A phenylalanine lying on a β-strand, between a proline and a run of aliphatic residues, marked the site studied on the immunity protein Imm1. A helical minibinder of 76 residues was modelled against it, touching mainly through its first and fourth helices.

Target sequence: MVATDSDRTVENPSRTQLHDILADMSFNAPFVIVDRLGGPEPGDYYIQVHLDEDVDPADGHSYIIEFRDGGPDAHFRATTSDDAPWDSVCSPAFDTVVKVVQDWAFQREGWRTALPWEQVRFDS

Starting binder: SSREQLRESFFNSMENSLRRNGFSDETLEELREAYESGDADAFEELMEEILEEMREEGSVLYPMVKNIYRILIRRL

Co-folded model of the target and the binder:
């Protein structure tokens, strides 16, 4: 399993390392992906988090979370947000993102019901 | 604006990921020029070639780059 942002790759990340890479997200590092590296094609099993470009980060925290469960026909997205200032140490949306990613990564229950996942279809 | 800064950060994150994957500075400069000029056709052509190469070699960065591309092209 590999967690990646623009600057680093963390092999077999711990729960703490997943928290820390997500906590380092900012305007300069707005994207994190966690890939299981398992499957016949690259990127068959992953979860990703990026900042919501439709919401000004100065107005609050807004995250888009996507996961893929075997291929492009099983791709899901959810959004979670709050109005906590970006420099706040307290963000319910961030806490939700961390828990969802950690529980996905370590195959714990609850992450599938923690967000209002919607299936995304790609026209190709 | 904050929105414009965020879009630049997405491009920079993708550019860094492509550099880590071994794409040349010439390729990355060509890609930035297409993006900054608003040439959607040139940007799409370059990115499709890049993504196909990354997919064929099984790059662990392929999903990240593909999803950032989807974000960038939507706004171009």
């Amino acid at each position: 399993m590999v967690a990646t942002d623009s600057d680093r790759t963390v092999e077999n990340p711990s729960r703490t390392q997943l928290h820390d890479i997500l906590a380092d997200m900012s305007f300069n590092a707005p994207f994190v992906i966690v890939d299981r590296l398992g499957g016949p094609e690259p990127g068959d099993y992953y979860i990703q988090v990026h900042l919501d470009e439709d919401v000004d980060p100065a107005d609050g925290h807004s995250y888009i979370i996507e996961f893929r469960d075997g291929g492009p026909d099983a791709h899901f997205r959810a959004t979670t947000s709050d109005d906590a200032p970006w420099d706040s140490v307290c963000s319910p949306a961030f806490d939700t993102v961390v828990k969802v990613v950690q529980d996905w990564a370590f195959q714990r229950e609850g992450w599938r019901t923690a967000l209002p996942w919607e299936q995304v279809r790609f026209d190709s | 604006s904050s929105r414009e800064q965020l879009r630049e950060s997405f491009f920079n994150s993708m550019e860094n990921s492509l550099r880590r994957n071994g794409f040349s500075d010439e390729t990355l400069e060509e890609l930035r020029e297409a993006y900054e000029s608003g040439d959607a056709d040139a940007f799409e052509e370059l990115m499709e070639e890049i993504l196909e190469e990354m997919r064929e070699e099984g790059s662990v960065l392929y999903p990240m780059v593909k999803n950032i591309y989807r974000i960038l092209i939507r706004r171009l």

Every structure and change in binding described here was computed, not measured. Each variant was made from, and compared with, the best design so far, called the template. Edits always refer to the binder.

## Variant 1: F10L and G58Y

With F10L and G58Y, the binder was predicted to bind less readily. In helix 1, F10 had rested against target P30 and H50, while loop residue G58 had grazed target P42. The variant could not be placed reliably, so losing one ring could not be separated from adding another.

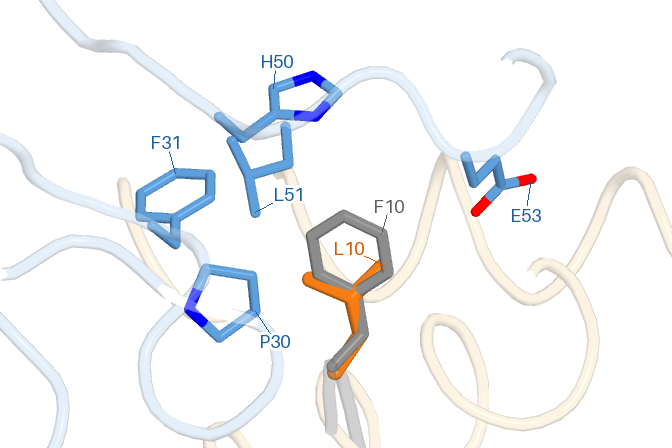
F10L beside target P30, F31 and H50, with the old side chain gray, the new one orange and target residues blue. Here and below, any dashes link polar atoms that lie close in one sampled model; only those that persist from model to model count as bonds in the text.

## Variant 2: R55N and I68F

Predicted binding went down with R55N and I68F. In helix 3, R55 had formed a salt bridge with target E41; in helix 4, I68 had leaned on target F31. Lost charge or added bulk may have been responsible, but no dependable complex emerged.

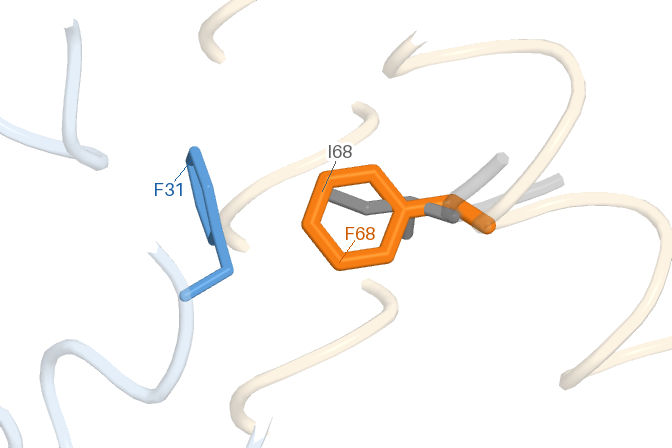
I68F beside target F31.

## Variant 3: R70E

R70E made essentially no difference to predicted binding. The helix 4 arginine had lain against target F122, which the glutamate only brushed, and binder R74 lost its salt bridge to target E53. Neither contact appeared decisive, and the template was retained.

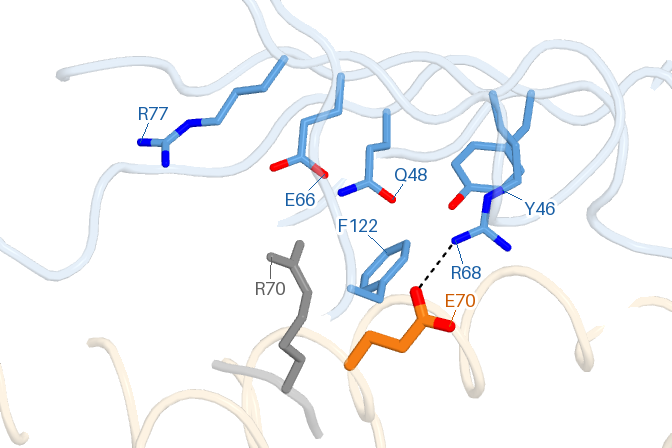
R70E near target R68, R77 and F122.

## Variant 4: M64F

Once M64F was made, the binder was expected to grip more tightly. The helix 4 methionine had covered target D5, S6, F31 and I33; phenylalanine kept these and reached T4. Its broad, rigid ring probably filled the patch better. Binder S13 also gained contact with target S6, while binder S9 stopped packing against target F27. This variant became the template.

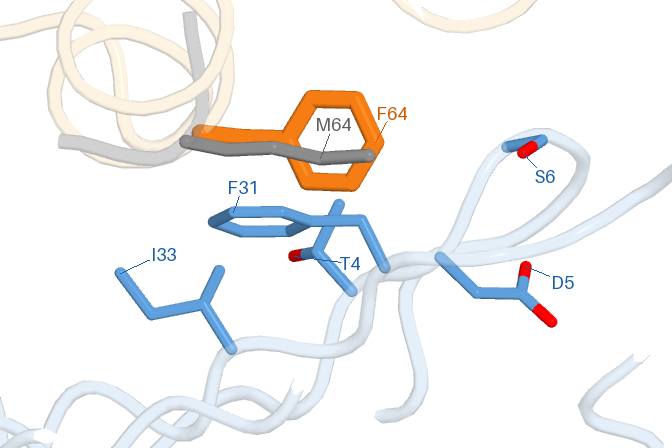
M64F among target T4, D5, S6, F31 and I33.

## Variant 5: F10M

The computed verdict on F10M was reduced binding. In the template, F10 lay against target P30, F31 and H50, all ring-bearing residues. The methionine variant found no convincing arrangement, suggesting that hydrophobicity alone could not replace the phenyl ring's shape.

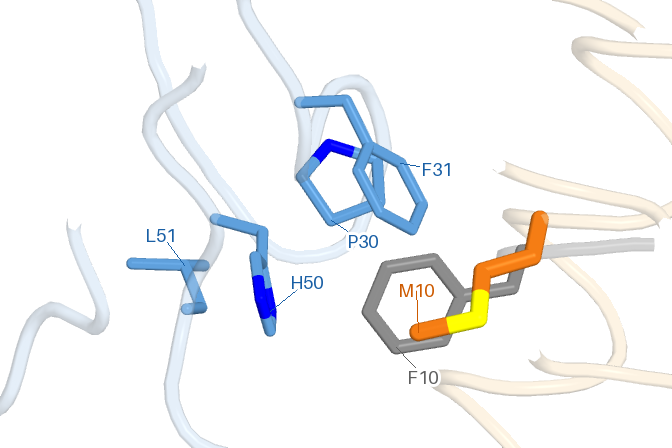
F10M beside target P30, F31 and H50.

## Variant 6: S17L

Carrying S17L, the binder was predicted to engage less readily. The helix 1 serine had only skimmed target D5 and S6. Leucine may have been too large or too nonpolar for that polar edge, although its position remained uncertain.

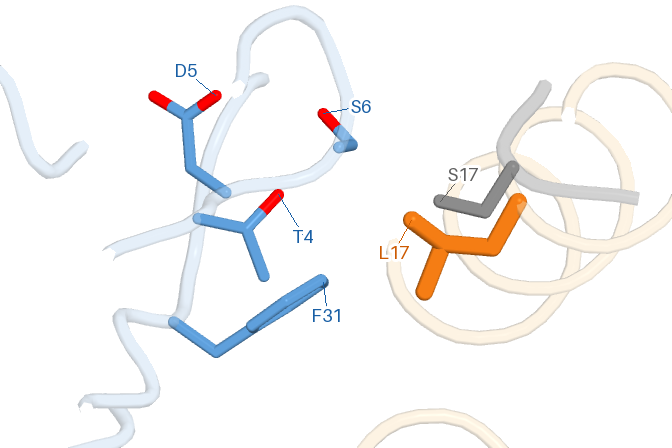
S17L near target D5 and S6.

## Variant 7: F10R

Modelled binding fell sharply with F10R. No reliable pose replaced the packing against target P30, F31 and H50. Burying a charge among those rings would presumably have stripped it of water with little compensation.

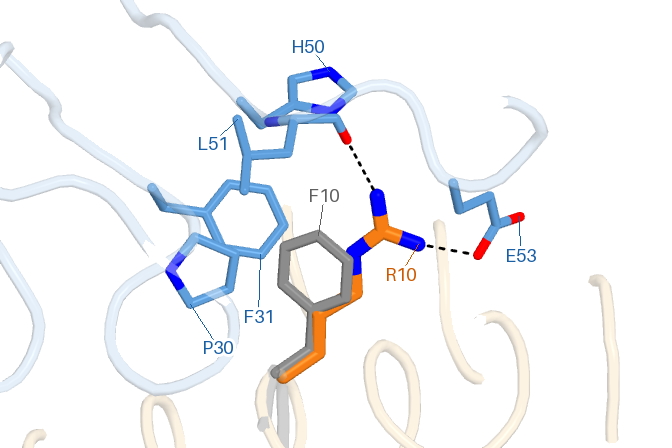
F10R near target P30, F31, H50 and E53.

## Variant 8: L6F and R74Y

L6F with R74Y brought a predicted loss of binding. In helix 1, L6 had nestled among target F27, P30, L51 and E53, whereas R74 in helix 4 had no steady partner. Disturbed packing around the leucine was plausible, but the paired edits and unresolved complex left the cause open.

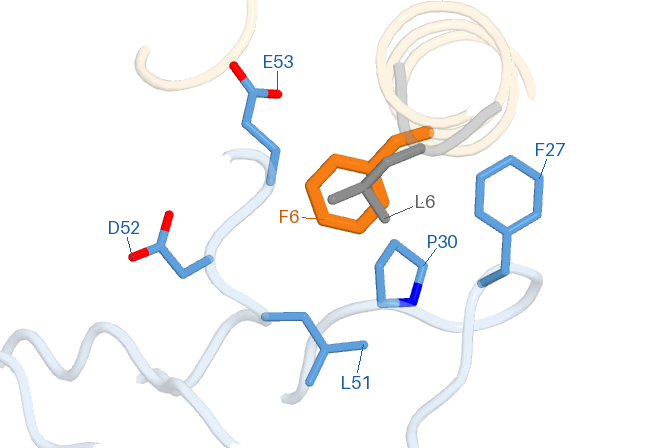
L6F among target F27, P30, L51 and E53.

## Variant 9: L61P

After L61P, the expected grip was far looser. L61 had made only glancing contact with target T4 and T9, which hardly explained the loss, and the variant's placement was uncertain. Proline may have distorted the backbone at the start of helix 4, just ahead of binder P63 and F64.

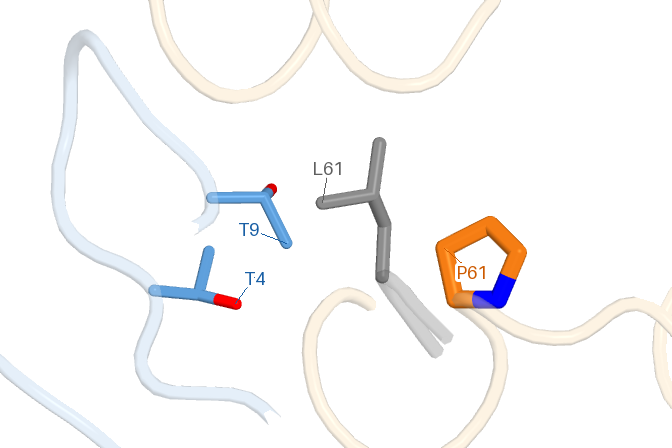
L61P, laid onto the template's pose, near target T4 and T9.

## Variant 10: S9L and R70G

The prediction for S9L with R70G was greatly reduced binding. In helix 1, S9 had touched target P30 and hydrogen-bonded to the F27 backbone. Binder R70 had met target F122 and paired with target E66, despite positive charges nearby. No trustworthy pose resulted; leucine may have crowded the interface, or glycine loosened helix 4.

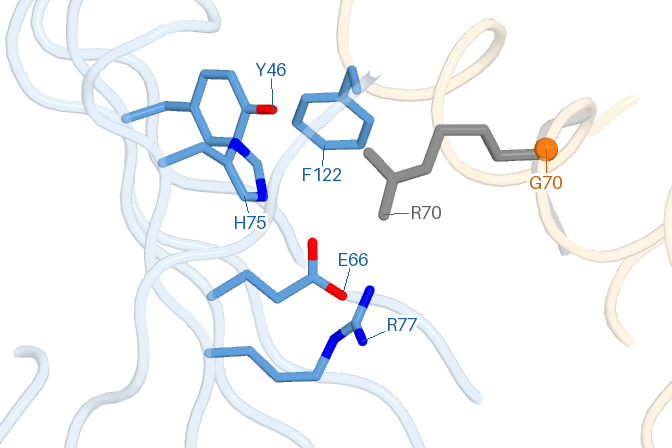
R70G, laid onto the template's pose, near target E66, R77 and F122.

## Variant 11: F10T

With F10T, the binder was predicted to associate less readily. The complex could not be modelled with confidence, but short, branched threonine probably could not span target P30, F31 and H50 as phenylalanine had.

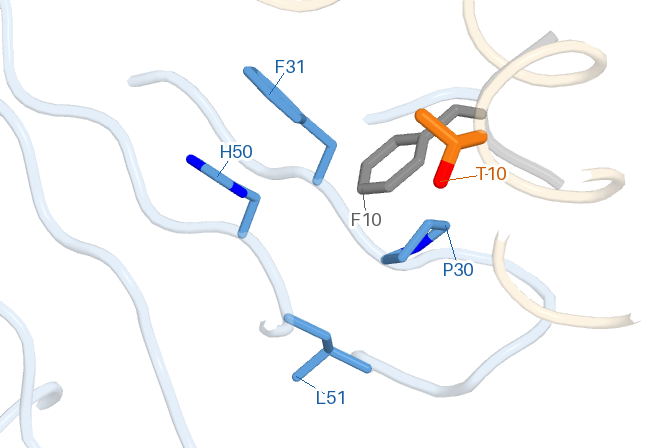
F10T beside target P30, F31 and H50.

## Variant 12: G58S and F64H

Computed binding dropped steeply with G58S and F64H. G58 had scarcely met target P42, whereas F64 had covered target T4, D5, S6, F31 and I33. Polar histidine may have suited the nonpolar part of that patch poorly. With no settled pose, an effect of serine on the binder's loop remained possible too.

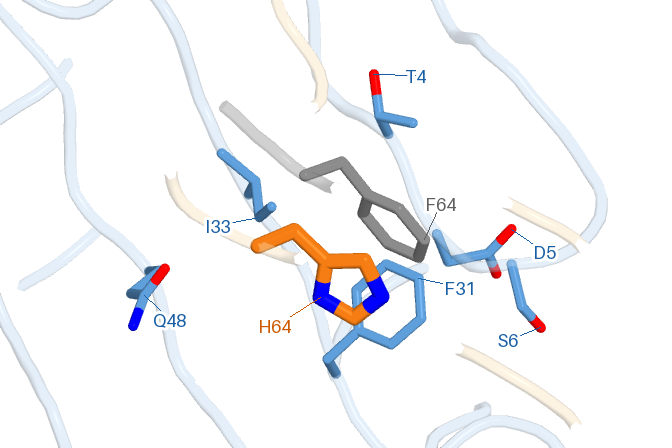
F64H among target T4, D5, S6, F31 and I33.

## Variant 13: F10Y

The consequence of F10Y was a loss in predicted binding. Tyrosine preserved the ring that had met target P30, F31 and H50, yet yielded no clear binding mode. Its hydroxyl perhaps lacked room or a hydrogen-bonding partner.

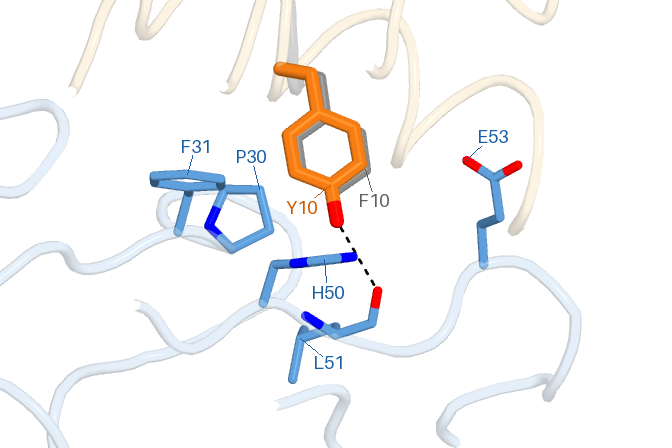
F10Y beside target P30, F31, H50 and L51.

## Variant 14: S13R

Once S13R was introduced, the modelled hold was much weaker. The helix 1 serine had sat against target S6. Arginine probably needed more space than that close approach allowed, though the new contacts could not be established.

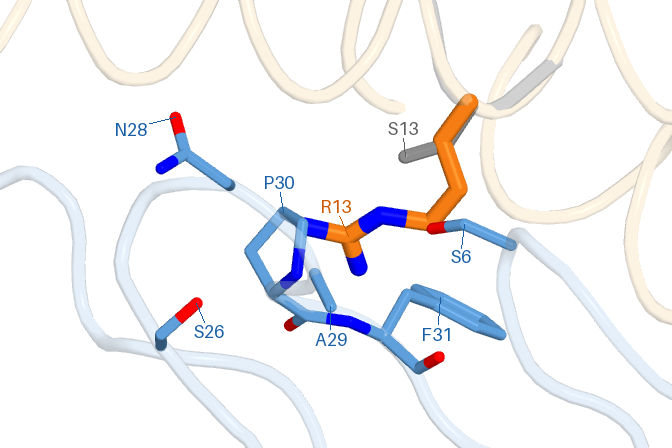
S13R, laid onto the template's pose, near target S6, N28, P30 and F31.

## Variant 15: L6Y and R75H

The verdict on L6Y with R75H was weaker predicted binding. L6 had fitted among target F27, P30, L51 and E53, and R75 in helix 4 had formed salt bridges with target E53 and D54. Either a bulkier ring or a diminished charge could have mattered; the uncertain structure did not distinguish them.

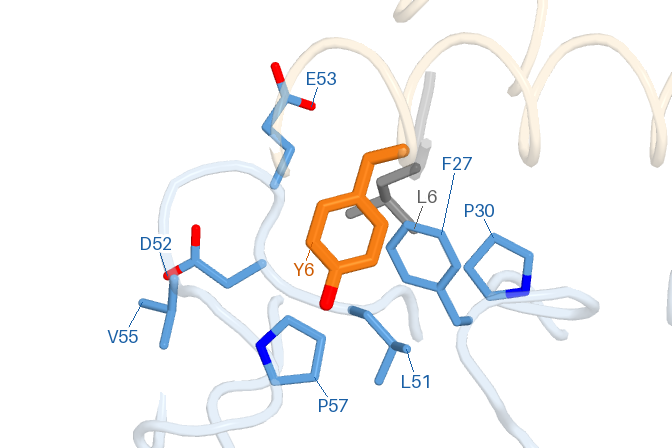
L6Y among target F27, P30, L51 and E53.

## Variant 16: K66E

With K66E, the binder was predicted to bind far more readily. The helix 4 lysine had held a positive charge close to target R68. Glutamate made only slight contact with that arginine, so the gain probably came from relieved repulsion and longer-range attraction. Elsewhere, binder R7 gained a salt bridge to target E53, and binder P63 settled against target I33. This variant became the template.

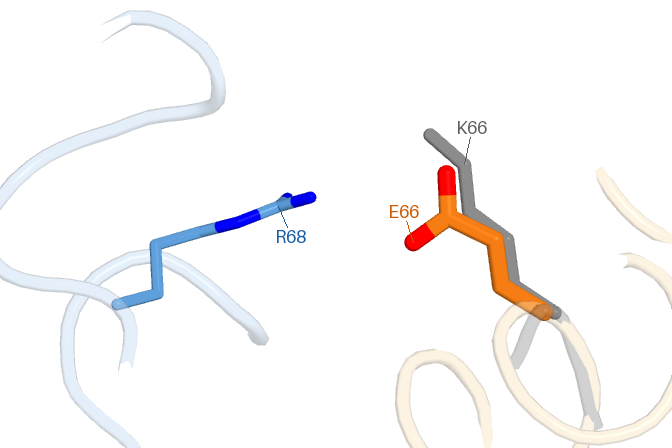
K66E beside target R68.

## Variant 17: S2Y and S9G

Predicted binding went up with S2Y and S9G, both in helix 1. S2 had touched target P57; tyrosine spread across target F27, V55, D56 and P57 and hydrogen-bonded to the E53 backbone. Glycine gave up serine's hydrogen bond to the target F27 backbone and most of its contact with N28 and P30.

Binder N16 lost a hydrogen bond to target S6, and binder R70 lost both its salt bridge to target E66 and its proximity to target R77. The tyrosine's wider footprint plausibly outweighed the losses, but neither edit was tested alone. Both entered the template.

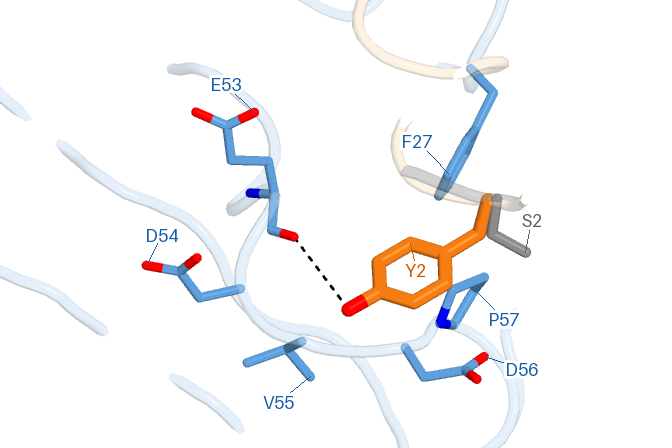
S2Y among target F27, E53, V55, D56 and P57.

## Variant 18: L6F and R55P

L6F with R55P produced a large predicted loss of binding. Phenylalanine kept leucine's contacts with target F27, L51 and E53 but traded P30 for P57. Proline removed a faint contact with target E41 and may have disrupted helix 3. Hydrogen bonds to the target backbone also shifted: binder R3 lost one, Y2 gained one, and R20 moved from target D5 to S6. These changes did not clearly explain the size of the loss, and neither edit was kept.

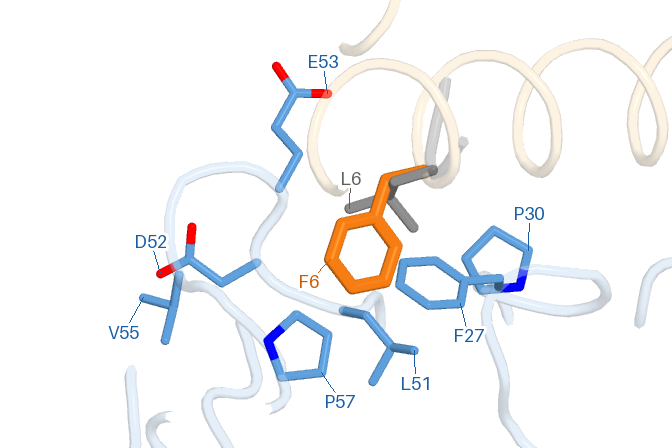
L6F among target F27, P30, L51, E53 and P57.

## What the target asked of a binder

The best design was variant 17, carrying S2Y, S9G, M64F and K66E. It was predicted to bind far better than the start, with a confidently modelled interface.

Final binder: SYREQLREGFFNSMENSLRRNGFSDETLEELREAYESGDADAFEELMEEILEEMREEGSVLYPFVENIYRILIRRL

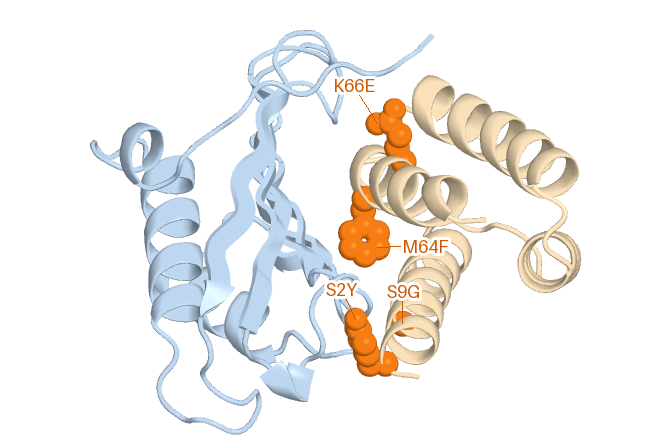
The final complex, with the target pale blue, the binder pale orange and side chains that differ from the start as orange spheres.

The predictions favored phenylalanine at binder positions 10 and 64, both touching target F31. Every replacement tried at 10 fared worse, even tyrosine, while at 64 phenylalanine surpassed methionine. They also favored glutamate over lysine at 66, opposite target R68. Paired edits gave less direct support for leucine at 6 and for tyrosine at 2 together with glycine at 9, all near target F27.

Around these, binder P63, I68 and I71 supplied nonpolar packing, N67 hydrogen-bonded to target Y46 and Q48, and binder R3 and R75 paired with target D54 and E53, although none was tested singly. The predictions argued against large side chains in place of binder S13 and S17, positive charge at 10 or 66, and proline at 61. Leucine at 9, proline at 55 and histidine at 64 were also suspect, each having appeared only in a pair of edits with a large predicted loss.